The target was a nitroreductase from the Terrabacteria group.

Target sequence: MNFLSMTKARYSVRKFSADPVEPERLDRILEAARNAPTAHNNQPQRIFVMQSPEALAIVDACTRGRFGAPVVLILCYDANESWKRKDGYDSGEVDLGIIGTHIMFEAVEQGLGTCWIAMFKPEEVRLRLSLPDHINPIAMMPIGHPAPDAEPYQFHDQRRLLADTVIRK

Starting nanobody, numbered sequentially along the chain: QVQLVESGGGLVQSGDSLRLSCTASGRTFSELIMGWYRQAPGKRRELVADITRDGFPVYADSVKGRFTISRDNTKDTVYLQMNSLKPEDTAVYYCNAKDILAYKNYWGKGTQVTVSS

No experiments stand behind what follows, so every structure and binding outcome is a computed prediction.

## Variant 1: Val58Phe

Applied to the starting nanobody, Val58Phe was predicted to be highly detrimental to binding. Val58, in CDR2, rested against the target's Glu22 and Arg25, whereas the Phe variant could not be placed reliably on the target. A phenyl ring was probably too bulky for the space that valine filled.

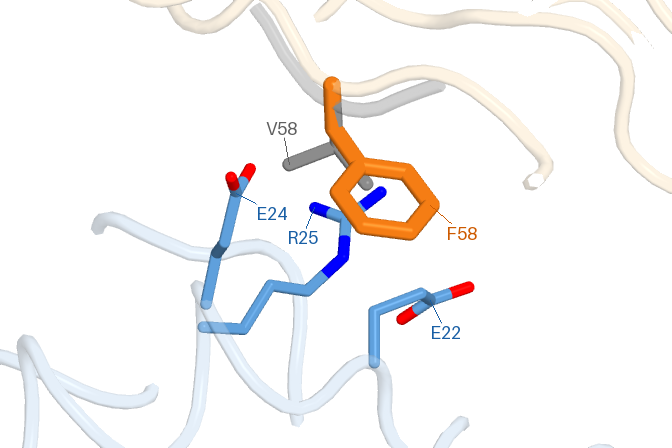
Val58Phe near target Glu22, Glu24 and Arg25, with the old side chain in gray, the new one in orange and target residues in blue. Dashes in these pictures mark polar contacts in a single prediction; the text goes by what most predictions agree on, which may be fewer bonds.

## Variant 2: Arg53Glu

Once Arg53Glu was made, the modelled grip was far looser than that of the parent sequence. This CDR2 arginine lay against the target's Met1, hydrogen-bonded to its backbone and formed a salt bridge with target Glu109. With Glu53, no dependable binding mode emerged, plausibly because attraction to Glu109 had become repulsion.

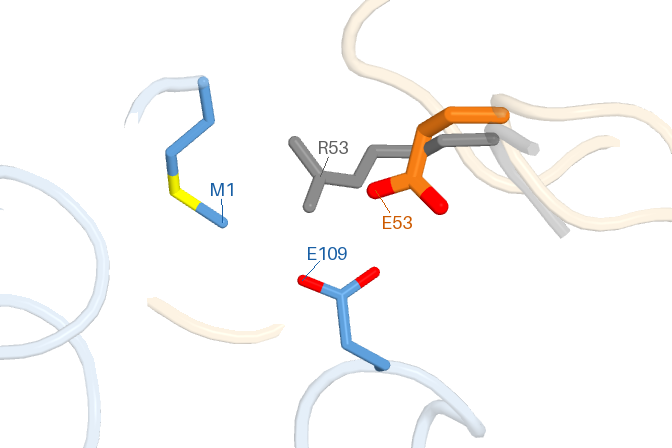
Arg53Glu laid onto the parent's pose, with target Met1 and Glu109.

## Variant 3: Phe56Ile

The Phe56Ile variant's computed affinity was much lower than the parent's. The Phe56 ring in CDR2 leaned on Glu24 and Arg28 of a target helix, and the complex became uncertain without it. Isoleucine is also hydrophobic, but likely could not reproduce a flat aromatic face against those long side chains.

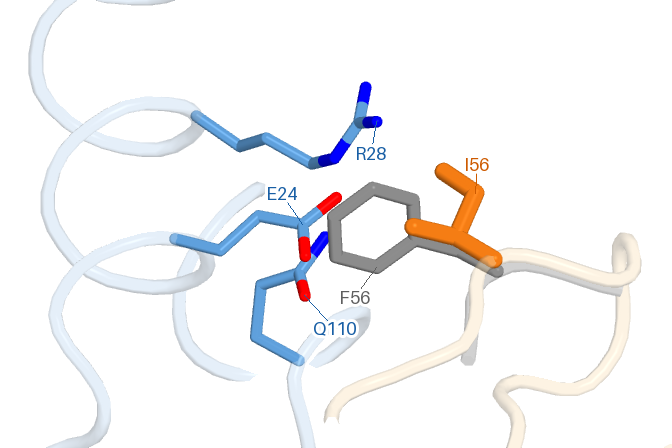
Phe56Ile beside target Glu24, Arg28 and Gln110.

## Variant 4: Asp54Gly

Asp54Gly yielded a binder predicted to hold the target far less firmly than the parent. Asp54, in CDR2, had formed a salt bridge with the target's Arg28, and the variant had no convincing bound arrangement. Glycine removes the charge and adds backbone flexibility, either of which could have hurt.

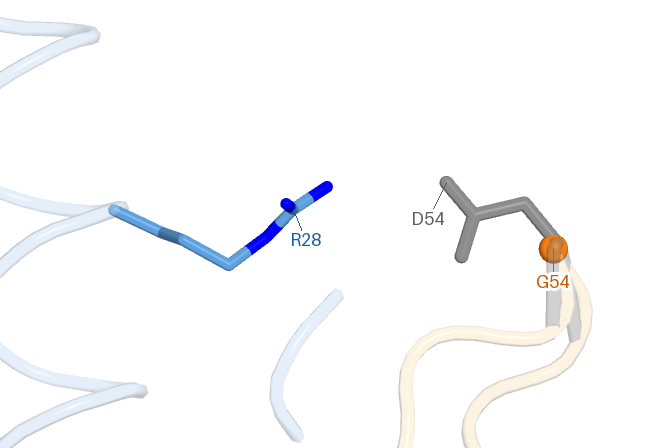
Asp54Gly next to target Arg28.

## Variant 5: Ile33Gln

Ile33Gln was predicted to be detrimental to binding. In the parent, this CDR1 residue only grazed the target stretch from Val108 to Gly111, yet the variant's placement was unreliable. Such light contacts explained little, though a polar amide may have been a poor substitute in a partly sheltered spot.

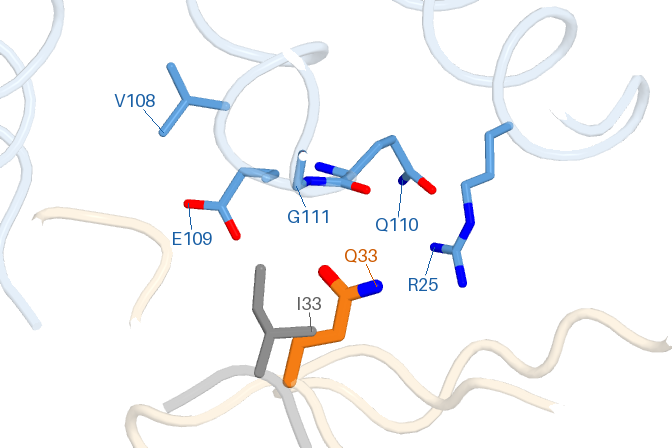
Ile33Gln with target Arg25 and Val108 through Gly111.

## Variant 6: Tyr103Ile

With Tyr103Ile in place, the binder was expected to grip much more loosely than the parent. Tyr103, in CDR3, touched the target's Ala9, Tyr11 and Pro152 and made a hydrogen bond to the Ala9 backbone. Isoleucine lacks the ring, the reach and the hydroxyl, which may be why no trustworthy complex was found.

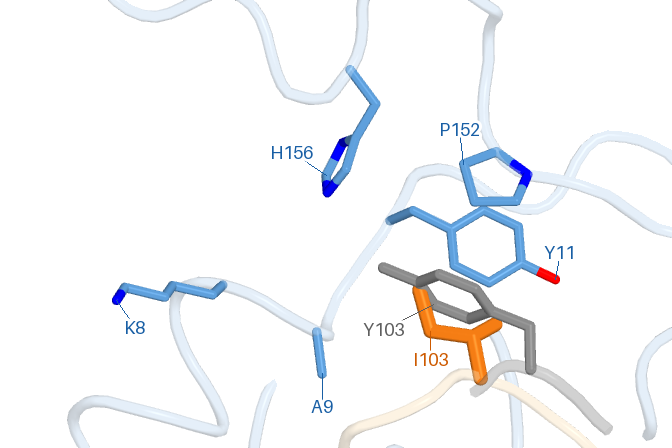
Tyr103Ile among target Lys8, Ala9, Tyr11, Pro152 and His156.

## Variant 7: Phe56Tyr

Predicted affinity for the Phe56Tyr variant fell far below the parent's. Although it kept the ring that had lain against target Glu24 and Arg28, its binding mode was unresolved. The added hydroxyl may have been crowded or buried without a partner. Together with Phe56Ile, this suggested a narrow preference for phenylalanine.

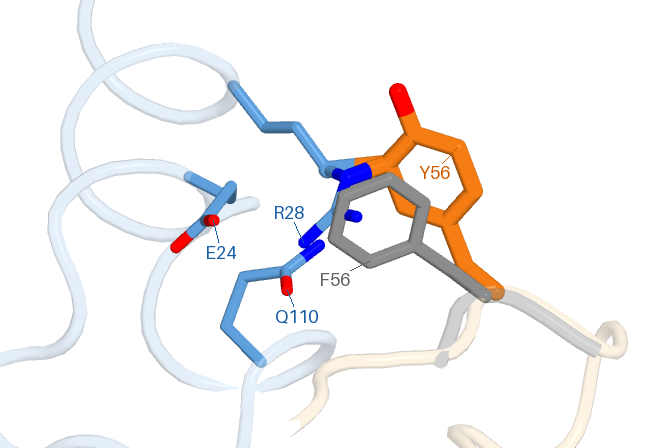
Phe56Tyr beside target Glu24, Arg28 and Gln110.

## Variant 8: Met34Ile

Met34Ile gave a binder that, in the prediction, gripped more firmly than the parent. Neither side chain at this CDR1 position touched the target consistently, so contacts did not explain the gain. This position usually points into a nanobody's core, where a more rigid, branched residue might have steadied the loops. The variant became the new parent sequence.

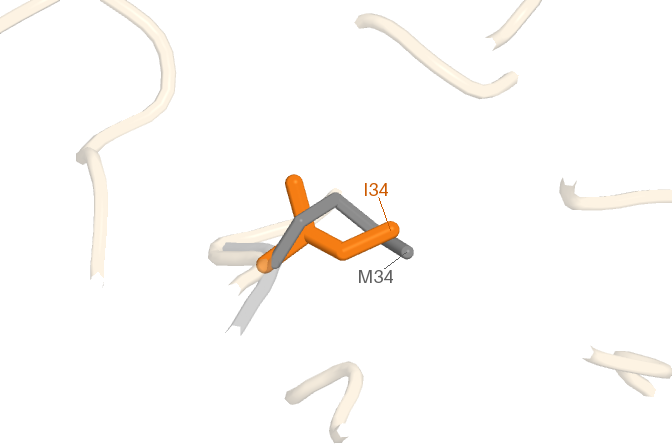
Met34Ile, with no target residue close enough to be drawn.

## Variant 9: Arg53Gln

Applied to the new parent, Arg53Gln was predicted to weaken binding. Gln53 still touched the target's Met1 but lost the salt bridge to Glu109. Elsewhere, binder Leu101 picked up target Met6, while binder Glu31 let go of Met1. A neutral residue here cost less than the acidic one had on the earlier parent, consistent with a preference for positive charge opposite Glu109.

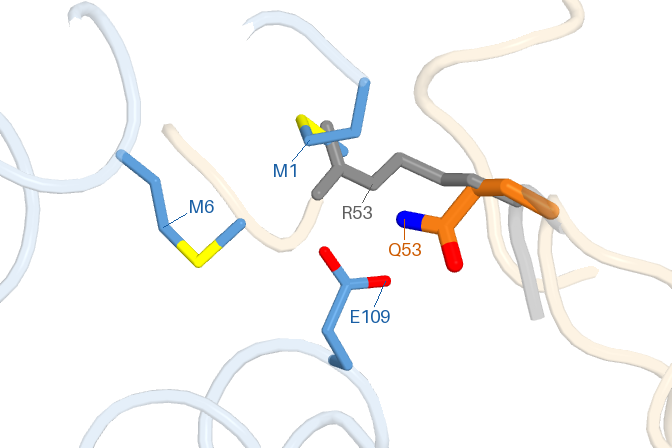
Arg53Gln near target Met1, Met6 and Glu109.

## Variant 10: Val58Phe

Once Val58Phe was made on the Ile34 parent, the expected grip was far looser. Valine had still been nestled against target Glu22 and Arg25, and phenylalanine again left the docking in doubt. The change in CDR1 had apparently made no extra room here.

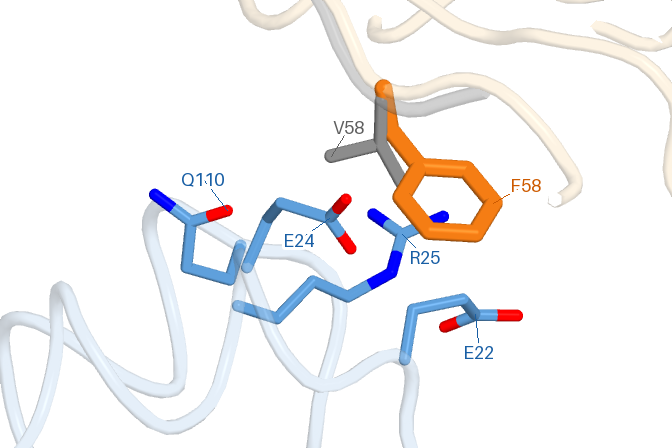
Val58Phe laid onto the parent's pose, with target Glu22, Glu24, Arg25 and Gln110.

## Variant 11: Ile100Phe

The Ile100Phe variant's modelled affinity was lower than the parent's. Ile100, in CDR3, made a hydrophobic contact with the target's Val108, and Phe100 kept it while also reaching Gly111. The contacts alone therefore did not account for the loss. Perhaps the ring fitted less comfortably than a branched aliphatic chain, despite touching more of the target.

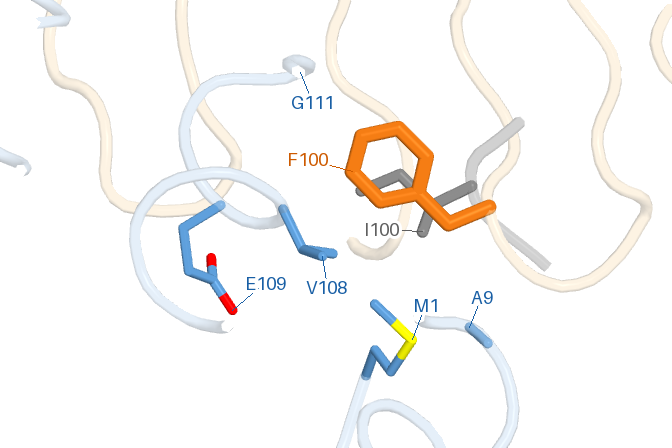
Ile100Phe with target Met1, Ala9, Val108, Glu109 and Gly111.

## Variant 12: Leu101Arg

Leu101Arg produced a binder predicted to hold on less firmly than the parent. Leu101, in CDR3, sat against Ser5 in the target's N-terminal helix, while the Arg variant had no well-supported position. That region presents nonpolar residues such as Met1 and Ala9, which probably offered little to a long, charged side chain.

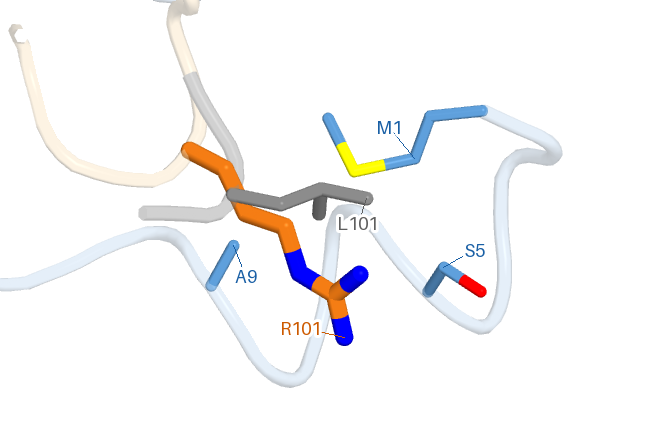
Leu101Arg near target Met1, Ser5 and Ala9.

## Variant 13: Lys98Asn

Lys98Asn was predicted to be very damaging to binding. Lys98, at the base of CDR3, merely brushed the target's Gly111, yet the Asn variant could not be docked with confidence. So faint a contact did not explain so large a loss. The lysine may have supported the loop's shape or contributed longer-range electrostatics.

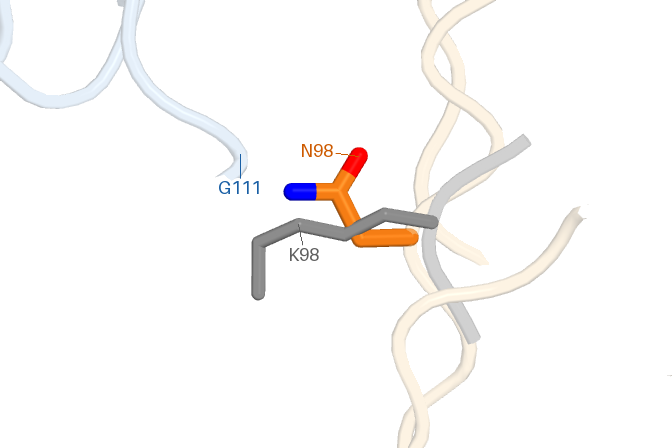
Lys98Asn next to target Gly111.

## Variant 14: Val58Trp

After Val58Trp, the computed grip was much looser than the parent's. The binder's valine contacts with target Glu22 and Arg25 gave way to an uncertain complex. Tryptophan is larger still than phenylalanine, so this fitted the idea that the site could not accommodate an aromatic ring.

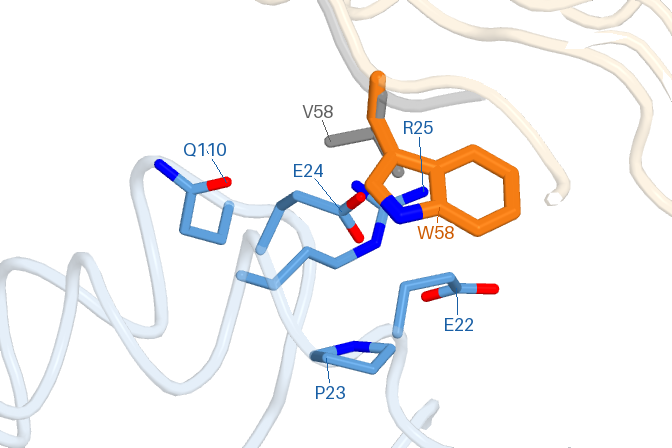
Val58Trp laid onto the parent's pose, with target Glu22 through Arg25 and Gln110.

## Variant 15: Ile100Glu

The Ile100Glu variant's affinity was predicted to be far below the parent's. Where isoleucine had met the target's Val108, glutamate left no credible bound structure. Stripping water from a carboxylate beside a nonpolar group is costly, and the neighboring target Glu109 may have added repulsion. Phenylalanine's milder penalty suggested that hydrophobicity mattered most here, followed by shape.

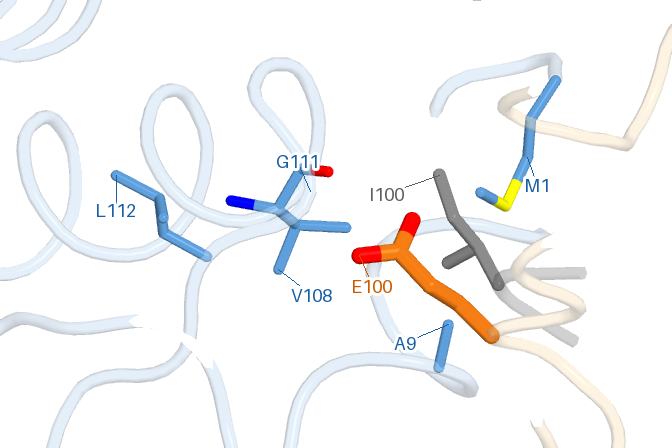
Ile100Glu with target Met1, Ala9, Val108, Gly111 and Leu112.

## Variant 16: Leu101His

Leu101His yielded a binder with a weaker predicted hold than the parent. His101 touched the target's Met1 and Ala9 in place of Ser5, and binder Tyr103 gained a contact with target Leu112. These new contacts did not themselves explain the drop. As with arginine, a more polar side chain seemed to suit this patch less well than leucine.

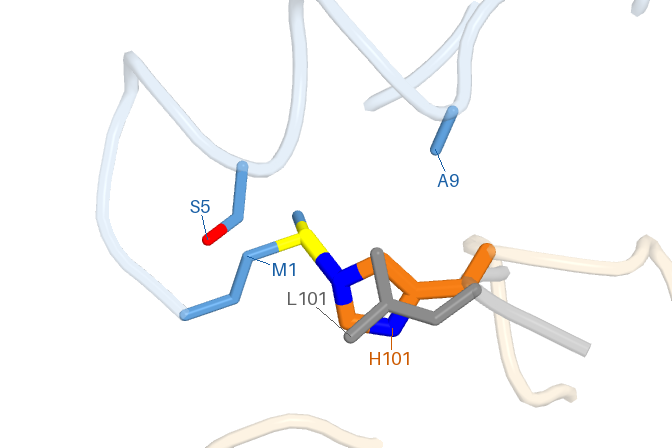
Leu101His near target Met1, Ser5 and Ala9.

## Variant 17: Thr52Asn

Applied to the parent, Thr52Asn was predicted to be beneficial for binding. Thr52, in CDR2, had simply rested against the target's Gln110, whereas Asn52 formed a hydrogen bond with it. The amide reaches slightly farther and can both donate and accept hydrogen bonds, which likely made it a better partner for glutamine. Asn52 was carried forward alongside Ile34.

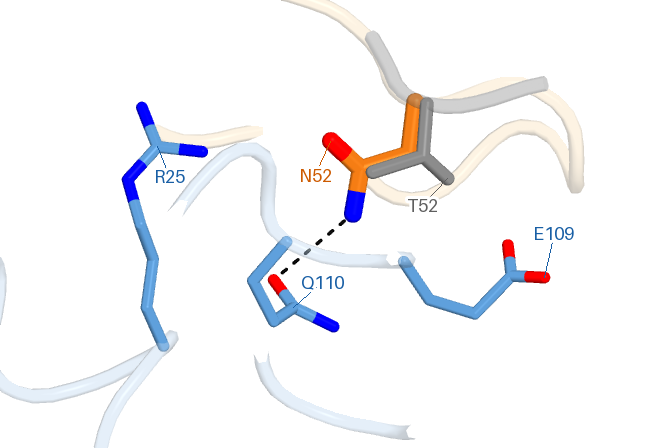
Thr52Asn with target Arg25, Glu109 and Gln110.

## Variant 18: Pro57Leu

Once Pro57Leu was made, the binder was expected to grip more tightly than the parent. Neither residue at this CDR2 position made a lasting target contact, but its neighbors gained some. Binder Asn52 added a hydrogen bond to target Arg25, and binder Phe56 now touched target Gln110. Removing proline's backbone constraint may have let the loop settle closer. This mutation was kept.

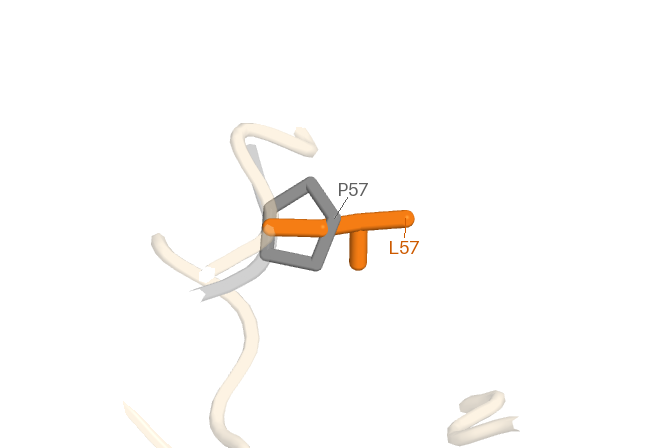
Pro57Leu, with no target residue close enough to be drawn.

## The resulting nanobody

The best design combined Met34Ile, Thr52Asn and Pro57Leu. It was predicted to bind far better than the starting nanobody, and its interface was modelled with confidence.

Final sequence: QVQLVESGGGLVQSGDSLRLSCTASGRTFSELIIGWYRQAPGKRRELVADINRDGFLVYADSVKGRFTISRDNTKDTVYLQMNSLKPEDTAVYYCNAKDILAYKNYWGKGTQVTVSS

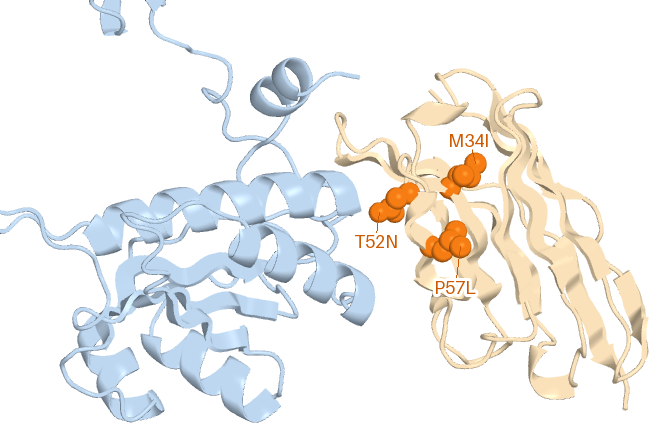
The final complex, with the target in pale blue, the binder in pale orange and the side chains changed from the start as orange spheres.

## What this target wants from a binder

The predictions favored a CDR2 matched to the target in both charge and size. That meant a positive side chain at binder position 53 facing target Glu109, an acid at 54 facing Arg28, and an amide at 52 bonding with Gln110 and Arg25. Phenylalanine suited position 56, against target Glu24, Arg28 and Gln110, and compact valine suited 58, against Glu22 and Arg25.

In CDR3, they favored aliphatic residues, with Ile100 against target Val108 and Glu109, and Leu101 against Met1, Ser5, Met6 and Ala9. Position 103 did better with tyrosine, which in the final model lay along target Arg10, Tyr11 and Val13 and hydrogen-bonded to the Tyr11 backbone.

The final model also held salt bridges from binder Asp50 to target Arg25, from Lys64 to Glu24, and from Arg44 and Arg45 to Asp19. Binder Asp61 sat close to the like-charged target Glu24. None of these binder positions was mutated, so their importance remained untested.

The predictions argued against aromatic bulk at 58 or 100, even a conservative swap at 56, loss of charge at 53 or 54, and polar or charged replacements at 33, 100 or 101. Sparse contact did not make a position unimportant: Lys98 was better left alone, while Ile34 and Leu57 were favored without any consistent contact of their own.